Interviewer: What is the target?

Designer: A Bacillota protein containing a HicB-like antitoxin domain, possibly just that domain. Our binder is a nanobody, numbered sequentially along its chain, as is the target.

Interviewer: The target sequence is: MKTLSDYMKMNYRMEIVEDAEEGGFVVSFPELSGCLTCGDTKEKAIVNAIDAKRAWFEAALEAGMEINIPGAPSKDI

The starting nanobody is: EVQLVESGGGLVQAGDSLRLSCTASGRTYRIFLMAWFRQAPGKEREFVSVIERSDGSTDYADSVRGRFSISADSAKNTVYLQMNSLKPEDTAVYYCAVSNYVGSENSRRRSIYYHWGQGTQVTVSS

The two are predicted to dock like this:
């Protein structure tokens, strides 16, 4: 069984996109459905993304939900 | 994944009250923020109010502060927006939205909300 620490060490793909409408940057993890955040700079957005990923895993683990391994075929849940 | 169902919109007179509700179903365990946005004709969707599930913290757009009140029933995955002292400028489609964002800094930004309801119309005549 994998722990929060185990998942936080895995290499999930990160996408960073400028937010033309609201400014700043939006960061998402496409392999983790609904895991996204933003920040005024790329650096801030990436720091916020680490917190968002941690919160995402914590919620999934507490609920007993399956978490995709990076690069494996995924089930969107 | 997540389904959001809004209700409570309608046509009212200036000064009246309305209460909107939004119920989330499906994979709700990732919902940390539940928020209301609104979009008036010809305008961009704008932030109205948000509540954080973990501690019940709330925030409001300046234009509605003191008139609108957001609350939540966590057991039912439902958020409410009590709208008092309604004005014609409150006329808009009101959208429920959800996010897994943790923190207050960006809770007003549309871009952090990953799922949105279909909206409910509120019309306030003078």
């Amino acid at each position: 069984m994998k722990t929060l620490s185990d998942y936080m060490k895995m290499n999930y793909r990160m996408e960073i996109v400028e937010d033309a409408e609201e400014g700043g940057f939006v960061v998402s993890f496409p392999e983790l459905s609904g895991c996204l955040t933003c920040g005024d700079t790329k650096e801030k957005a990436i720091v916020n993304a680490i917190d968002a990923k941690r919160a995402w895993f914590e919620a999934a683990l507490e609920a007993g939900m399956e978490i995709n391994i990076p690069g494996a075929p995924s089930k969107d849940i | 994944e997540v389904q959001l169902v809004e209700s409570g919109g309608g046509l009212v007179q200036a000064g009246d009250s309305l209460r909107l509700s939004c119920t989330a179903s499906g994979r709700t365990y990732r919902i940390f923020l539940m928020a209301w946005f609104r979009q008036a004709p010809g305008k961009e969707r704008e932030f109205v109010s948000v509540i954080e599930r973990s501690d019940g913290s709330t925030d409001y757009a300046d234009s509605v502060r003191g008139r609108f009140s957001i609350s939540a029933d966590s057991a039912k995955n439902t958020v409410y927006l009590q709208m008092n002292s309604l004005k014609p400028e409150d006329t808009a489609v009101y959208y429920c939205a959800v996010s897994n964002y943790v923190g207050s800094e960006n809770s007003r930004r549309r871009s952090i909300y990953y799922h949105w309801g279909q909206g409910t119309q509120v019309t306030v005549s003078s």

Where is the site?

Designer: It spans the target's acidic stretch around D19, E21 and E22, the C35 to C38 strand with nearby D40, and a helical face from K44 to A63. Every structure and outcome here is computed, with none measured in a laboratory.

Interviewer: The first variant is Y29F/R110A. In CDR1, Y29 rests against target A59, A60, A63 and M65; in CDR3, R110 forms salt bridges with target E21 and E22. Does this sacrifice binding strength?

Designer: Yes, predicted strength drops, and no reliable pose emerges. Phenylalanine keeps the ring, so the lost charge pairing seems the likelier cause, though neither substitution is tested alone. The start remains the running best.

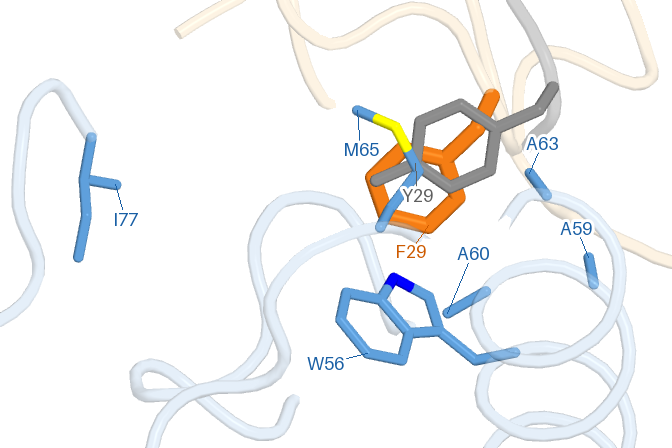
Y29F near target A59, A60, A63 and M65, with the old side chain gray, the new one orange and target residues blue. Throughout, dashed lines are the polar contacts of just the one model drawn; some don't hold up in repeat predictions, and the text doesn't count them.

Interviewer: Next is Y101Q/N106M/S111D, all in CDR3. Y101 touches target T37, N106 hydrogen-bonds to target C38's backbone, and S111 to target D19 and E22. Could this tighten the hold?

Designer: No, the modelled hold is looser, with the placement uncertain. Aspartate may be repelled by those acidic residues, and glutamine gives up an aromatic surface.

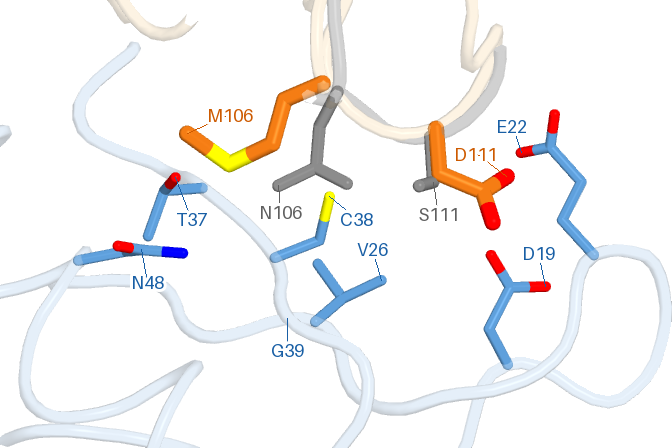
S111D and N106M overlaid on the earlier pose, near target D19, E22 and C38.

Interviewer: N106V/R109Q/R110K changes that C38 contact and both neighboring arginines. R109 pairs with target D19 and D40, R110 with E21 and E22. Does the binder attach better?

Designer: No, it is predicted to attach less well, in no dependable orientation. Glutamine cannot form salt bridges, and lysine keeps the charge but offers fewer hydrogen bonds than arginine. Either could matter.

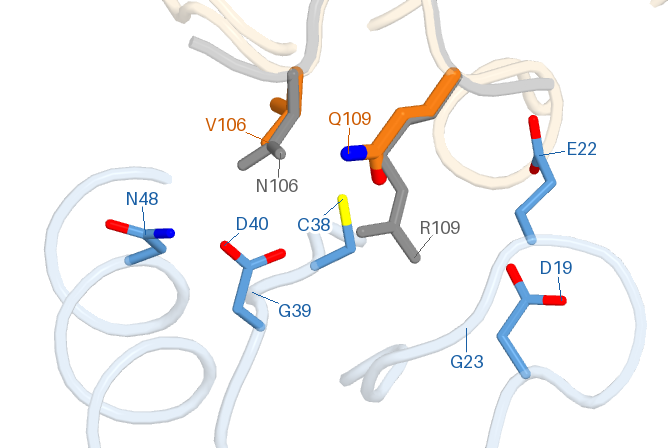
R109Q and N106V overlaid on the earlier pose, near target D19, E22, C38 and D40.

Interviewer: In E105Y/R110S, CDR3's E105 lies near the like-charged target D40, and R110 pairs with target E21 and E22. Is binding lower or higher?

Designer: Lower in the prediction, with no trustworthy contacts. Any relief from removing the repulsion may be outweighed by losing the arginine or by adding a bulky ring.

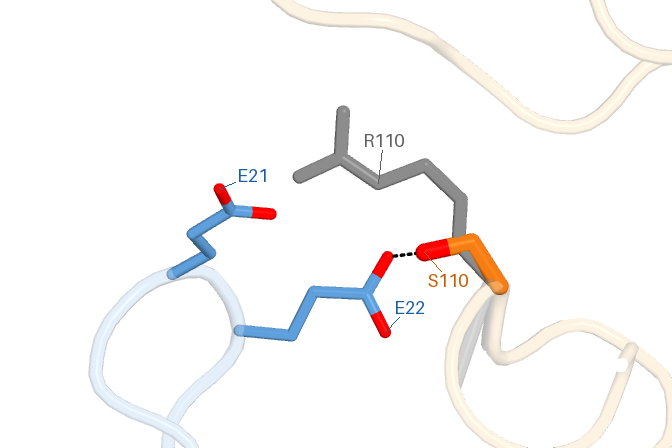
R110S beside target E21 and E22.

Interviewer: N106Y/S111Q replaces the asparagine against target C38 and the serine bonded to target D19 and E22. Is strength sacrificed?

Designer: Yes, computed strength falls and the pose is unresolved. Both side chains grow, which might crowd the loop where it lies close to the target.

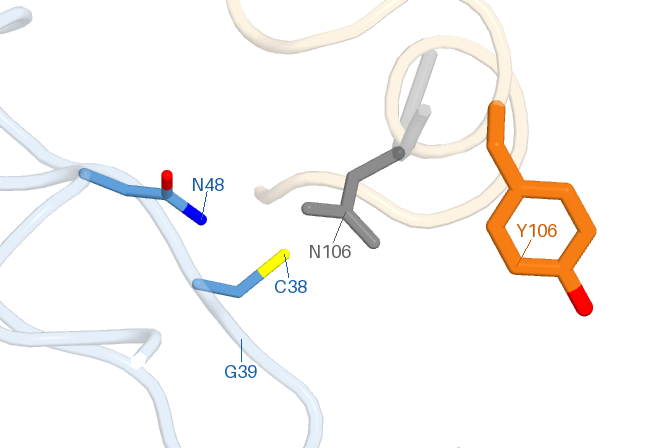
N106Y overlaid on the earlier pose, near target C38, G39 and N48.

Interviewer: N106Y/R109L pairs that tyrosine with a change to R109, which reaches target D19, D40 and the G23 backbone. A tighter hold?

Designer: No, a looser one is expected, without a clear docking arrangement. Leucine offers those polar groups no partner. The tyrosine, shared with the previous variant, could also contribute.

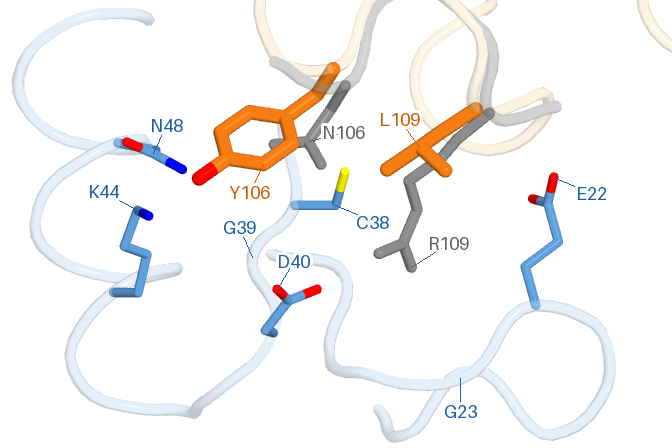
R109L and N106Y overlaid on the earlier pose, near target E22, G23, C38 and D40.

Interviewer: What about Y29Q/Y101F/V102L? Y29 covers the target patch from A59 to M65, Y101 meets target T37, and CDR3's V102 grazes target A55. Does it attach better?

Designer: No, predicted attachment weakens and the placement is doubtful. Glutamine is plausibly a poor match for alanines and methionine, though the other substitutions may share responsibility. The start is still the running best.

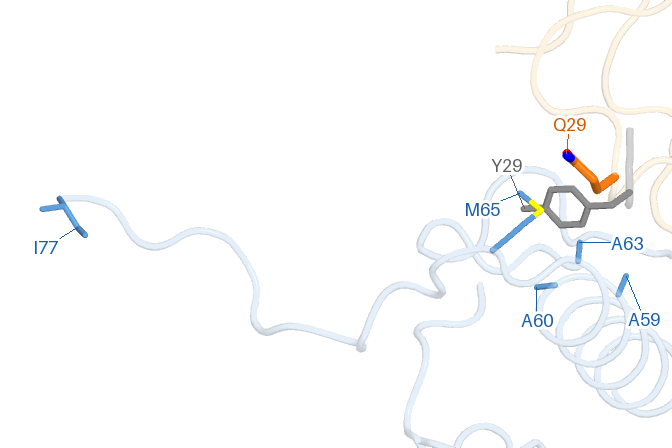
Y29Q near target A59, A60, A63 and M65.

Interviewer: Now R30N/N106V. CDR1's R30 lies against target W56 and hydrogen-bonds to the target's S33 backbone, while N106 bonds to C38. Lower or higher?

Designer: Higher, as modelled, and this becomes the running best. N30 only brushes target S33, W56 and A59. V106 loses the hydrogen bond but still contacts C38, and binder Y101 gains packing against target N48, D51 and A52. Compact side chains may let Y101 settle against the helix. N106V also appeared in a weaker variant, so the substitutions accompanying it matter.

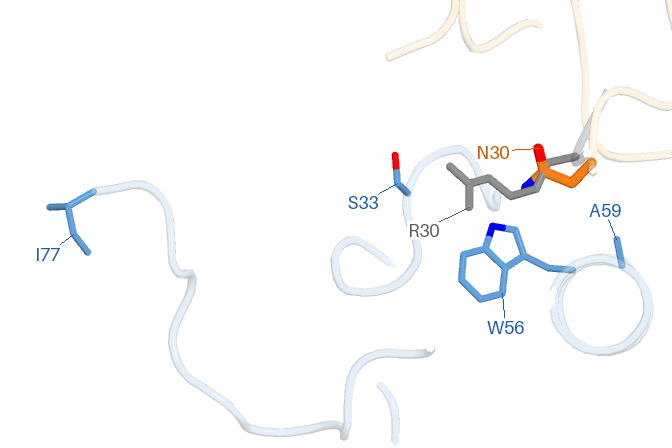
R30N near target S33, W56 and A59.

Interviewer: Building on that comes N100R/V106L/S107A in CDR3. N100 hydrogen-bonds to target G34's backbone, V106 touches target C38, and S107 has no lasting partner. Does this cost strength?

Designer: Yes, predicted strength falls sharply, leaving no credible pose. A long, charged arginine may fit badly near the target's strand and W56, and leucine adds bulk beside C38.

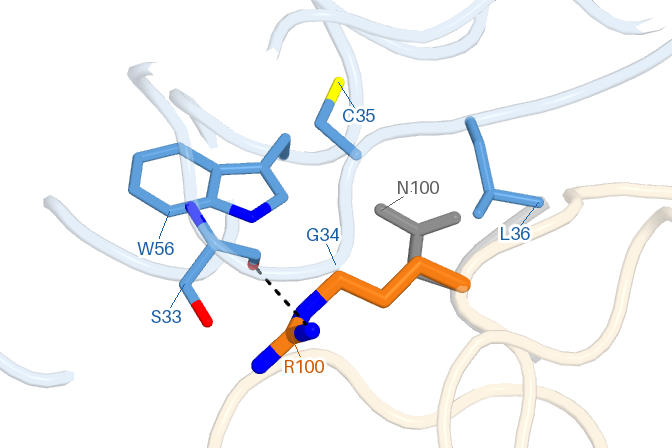
N100R near target G34, C35, L36 and W56.

Interviewer: Then N30L/R110T/Y114M. N30 skims target S33, W56 and A59, R110 pairs with target E21 and E22, and CDR3's Y114 lies on target G34 and L36. Could the hold tighten?

Designer: No, the computed hold is far looser, and its geometry uncertain. Losing both a charge pairing and a ring against the strand could explain that.

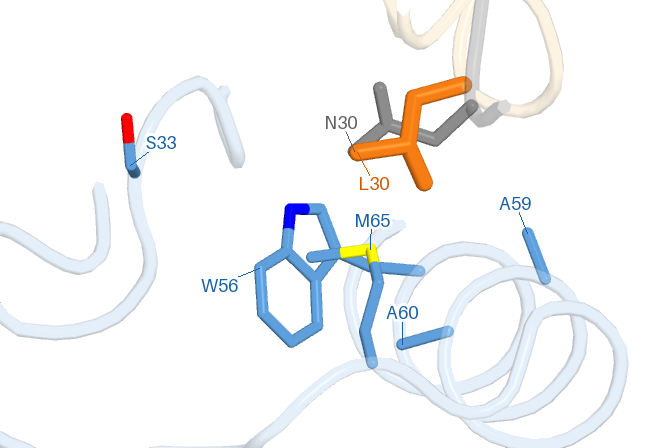
N30L near target S33, W56 and A59.

Interviewer: In Y101L/S111N, Y101 now contacts target T37, N48, D51 and A52, with a hydrogen bond to N48. S111 bonds through its backbone to target E22. Better attachment?

Designer: No, much poorer attachment is predicted, with no settled pose. Leucine lacks tyrosine's broad ring and hydroxyl, a likely cost, although the larger asparagine may also interfere.

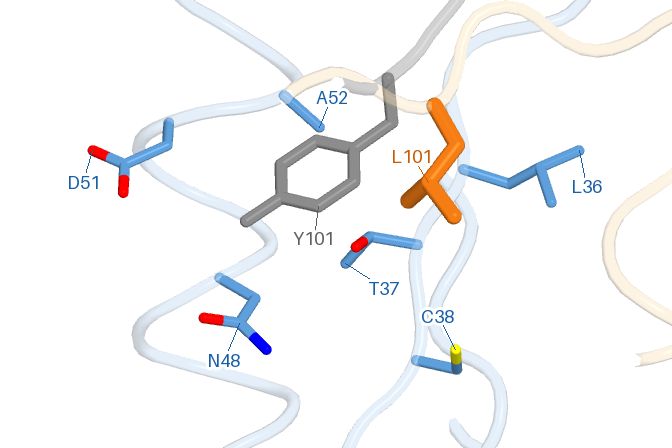
Y101L near target T37, N48, D51 and A52.

Interviewer: Consider N100L/R109H/S111M. N100 bonds to target G34, R109 to target D19, D40 and G23, and S111 to target E22. Which way does binding move?

Designer: It is predicted to be lower. L100 nestles against target C35, A52, A55 and W56, and M111 against D19 and V26. Binder N30 gains a bond to target S33, and binder V102 touches T37. But H109 retains only the C38 contact, and binder Y101 leaves T37, N48 and D51. The new packing apparently cannot repay those losses, so R30N/N106V remains the running best.

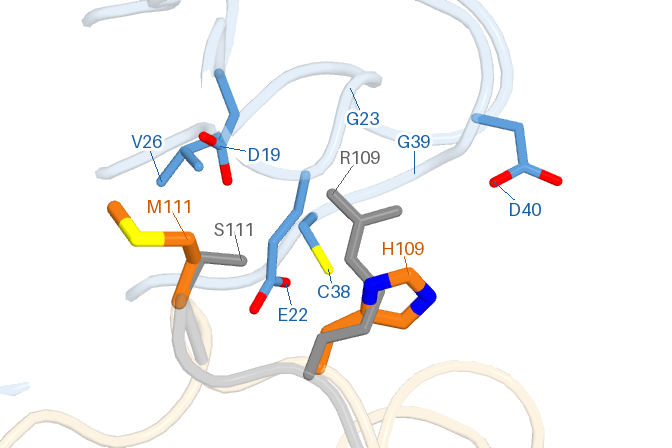
R109H and S111M near target D19, E22, V26, C38 and D40.

Interviewer: Next, E105D/S111A. E105 now makes only glancing contact with target K44 and N48, and S111 has its backbone bond to target E22. Is strength sacrificed?

Designer: No, predicted strength improves, making this the running best. D105 forms a salt bridge with target K44, and A111 keeps the backbone bond, although binder R110 loses its salt bridge to E22. The shorter acid may meet the lysine more readily, and a backbone bond needs no serine hydroxyl.

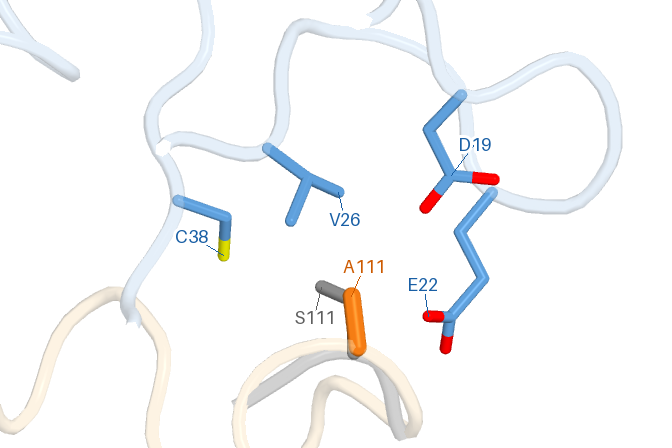
S111A near target D19, E22, V26 and C38.

Interviewer: From there, N30W/R109A. N30 lightly touches target S33, W56 and A59. R109 pairs with target D40, bonds to G23, and leans on E22 and C38. A tighter hold?

Designer: No, the expected hold is much looser, and the binder cannot be placed reliably. Alanine has neither arginine's reach nor its charge, and tryptophan may crowd the helix.

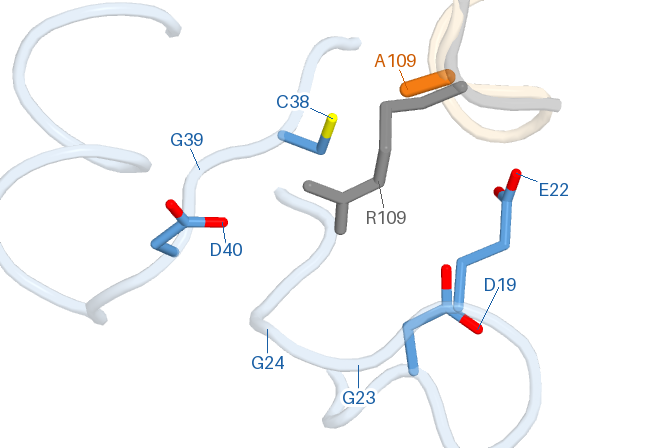
R109A overlaid on the earlier pose, near target E22, G23, C38 and D40.

Interviewer: In D55S/S99A/V102P, the binder's D55 is in CDR2 and the other two are in CDR3. None currently has a consistent target contact. Does it attach better?

Designer: Yes, far better in the prediction, and it becomes the running best. P102's backbone hydrogen-bonds to target T37, while binder S55 and A99 still lack steady partners. Binder N100 trades target G34 for A52's backbone and packs against W56. Binder Y101 gains target A55, giving up T37 and its N48 hydrogen bond. Proline may stiffen the loop in a suitable shape, but its share cannot be separated from the others'.

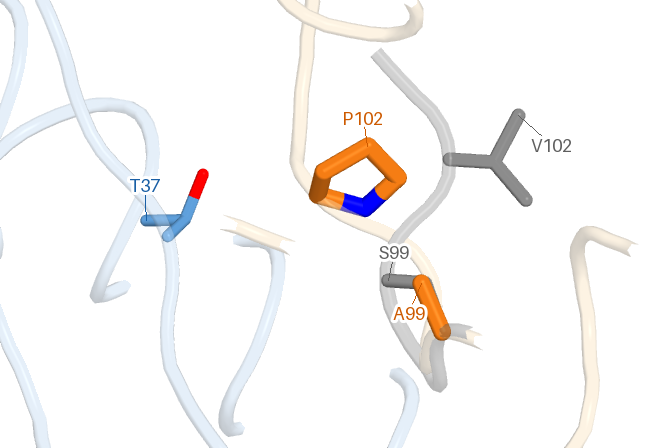
V102P and S99A near target T37, with the old binder overlaid on the new pose.

Interviewer: On that design comes Y101W/G103E/A111Y. Y101 lies against target D51 and A55, CDR3's G103 grazes target N48 and D51, and A111 bonds to target E22. Lower or higher?

Designer: Much lower by prediction, with no convincing pose. All three side chains grow, which may overcrowd the interface, and glutamate could be repelled by target D51.

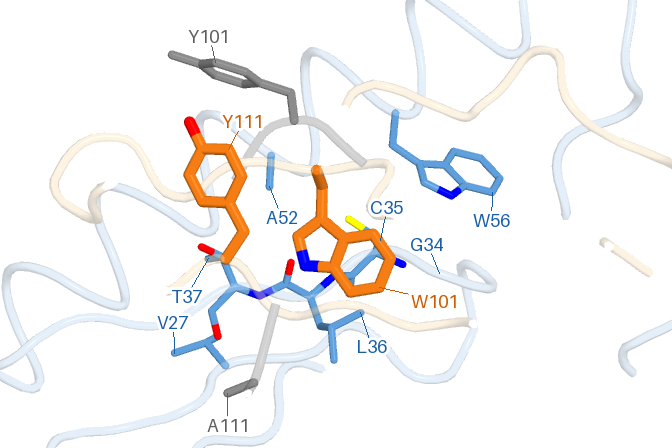
Y101W and A111Y overlaid on the earlier pose, near target L36, T37, A52 and W56.

Interviewer: Which design comes out best overall?

Designer: The one carrying R30N/D55S/S99A/V102P/E105D/N106V/S111A. It has a confidently modelled interface and is predicted to bind far better than the start.

Its sequence is: EVQLVESGGGLVQAGDSLRLSCTASGRTYNIFLMAWFRQAPGKEREFVSVIERSSGSTDYADSVRGRFSISADSAKNTVYLQMNSLKPEDTAVYYCAVANYPGSDVSRRRAIYYHWGQGTQVTVSS

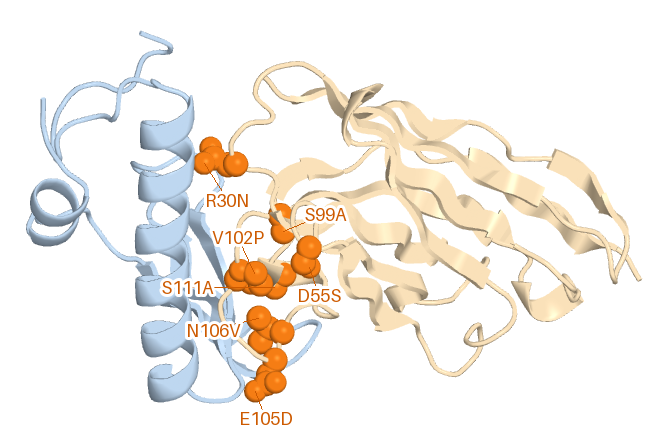
The whole final complex, with the target pale blue, the binder pale orange and side chains that differ from the start as orange spheres.

Interviewer: So what does this target want from a binder?

Designer: The predictions favor arginines facing its acidic residues: binder R109 against target D19, E22 and D40, and R110 against E21. They favor tyrosines on its flatter surfaces: Y29 on the A59 to M65 patch, Y101 on D51 and A55, and Y114 on G34 and L36.

Elsewhere, compact binder residues do well. N30 and N100 meet target W56, P102 bonds to T37, V106 and I112 cover C38, and A111 bonds to E22. In the final model, binder S104 hydrogen-bonds to target K44 and N48, while D105's salt bridge is no longer evident.

The predictions argue against replacing those arginines or tyrosines, adding bulk at binder positions 106 or 111, and putting acids beside the target's own. Since every variant combines substitutions, each single-position preference remains an inference.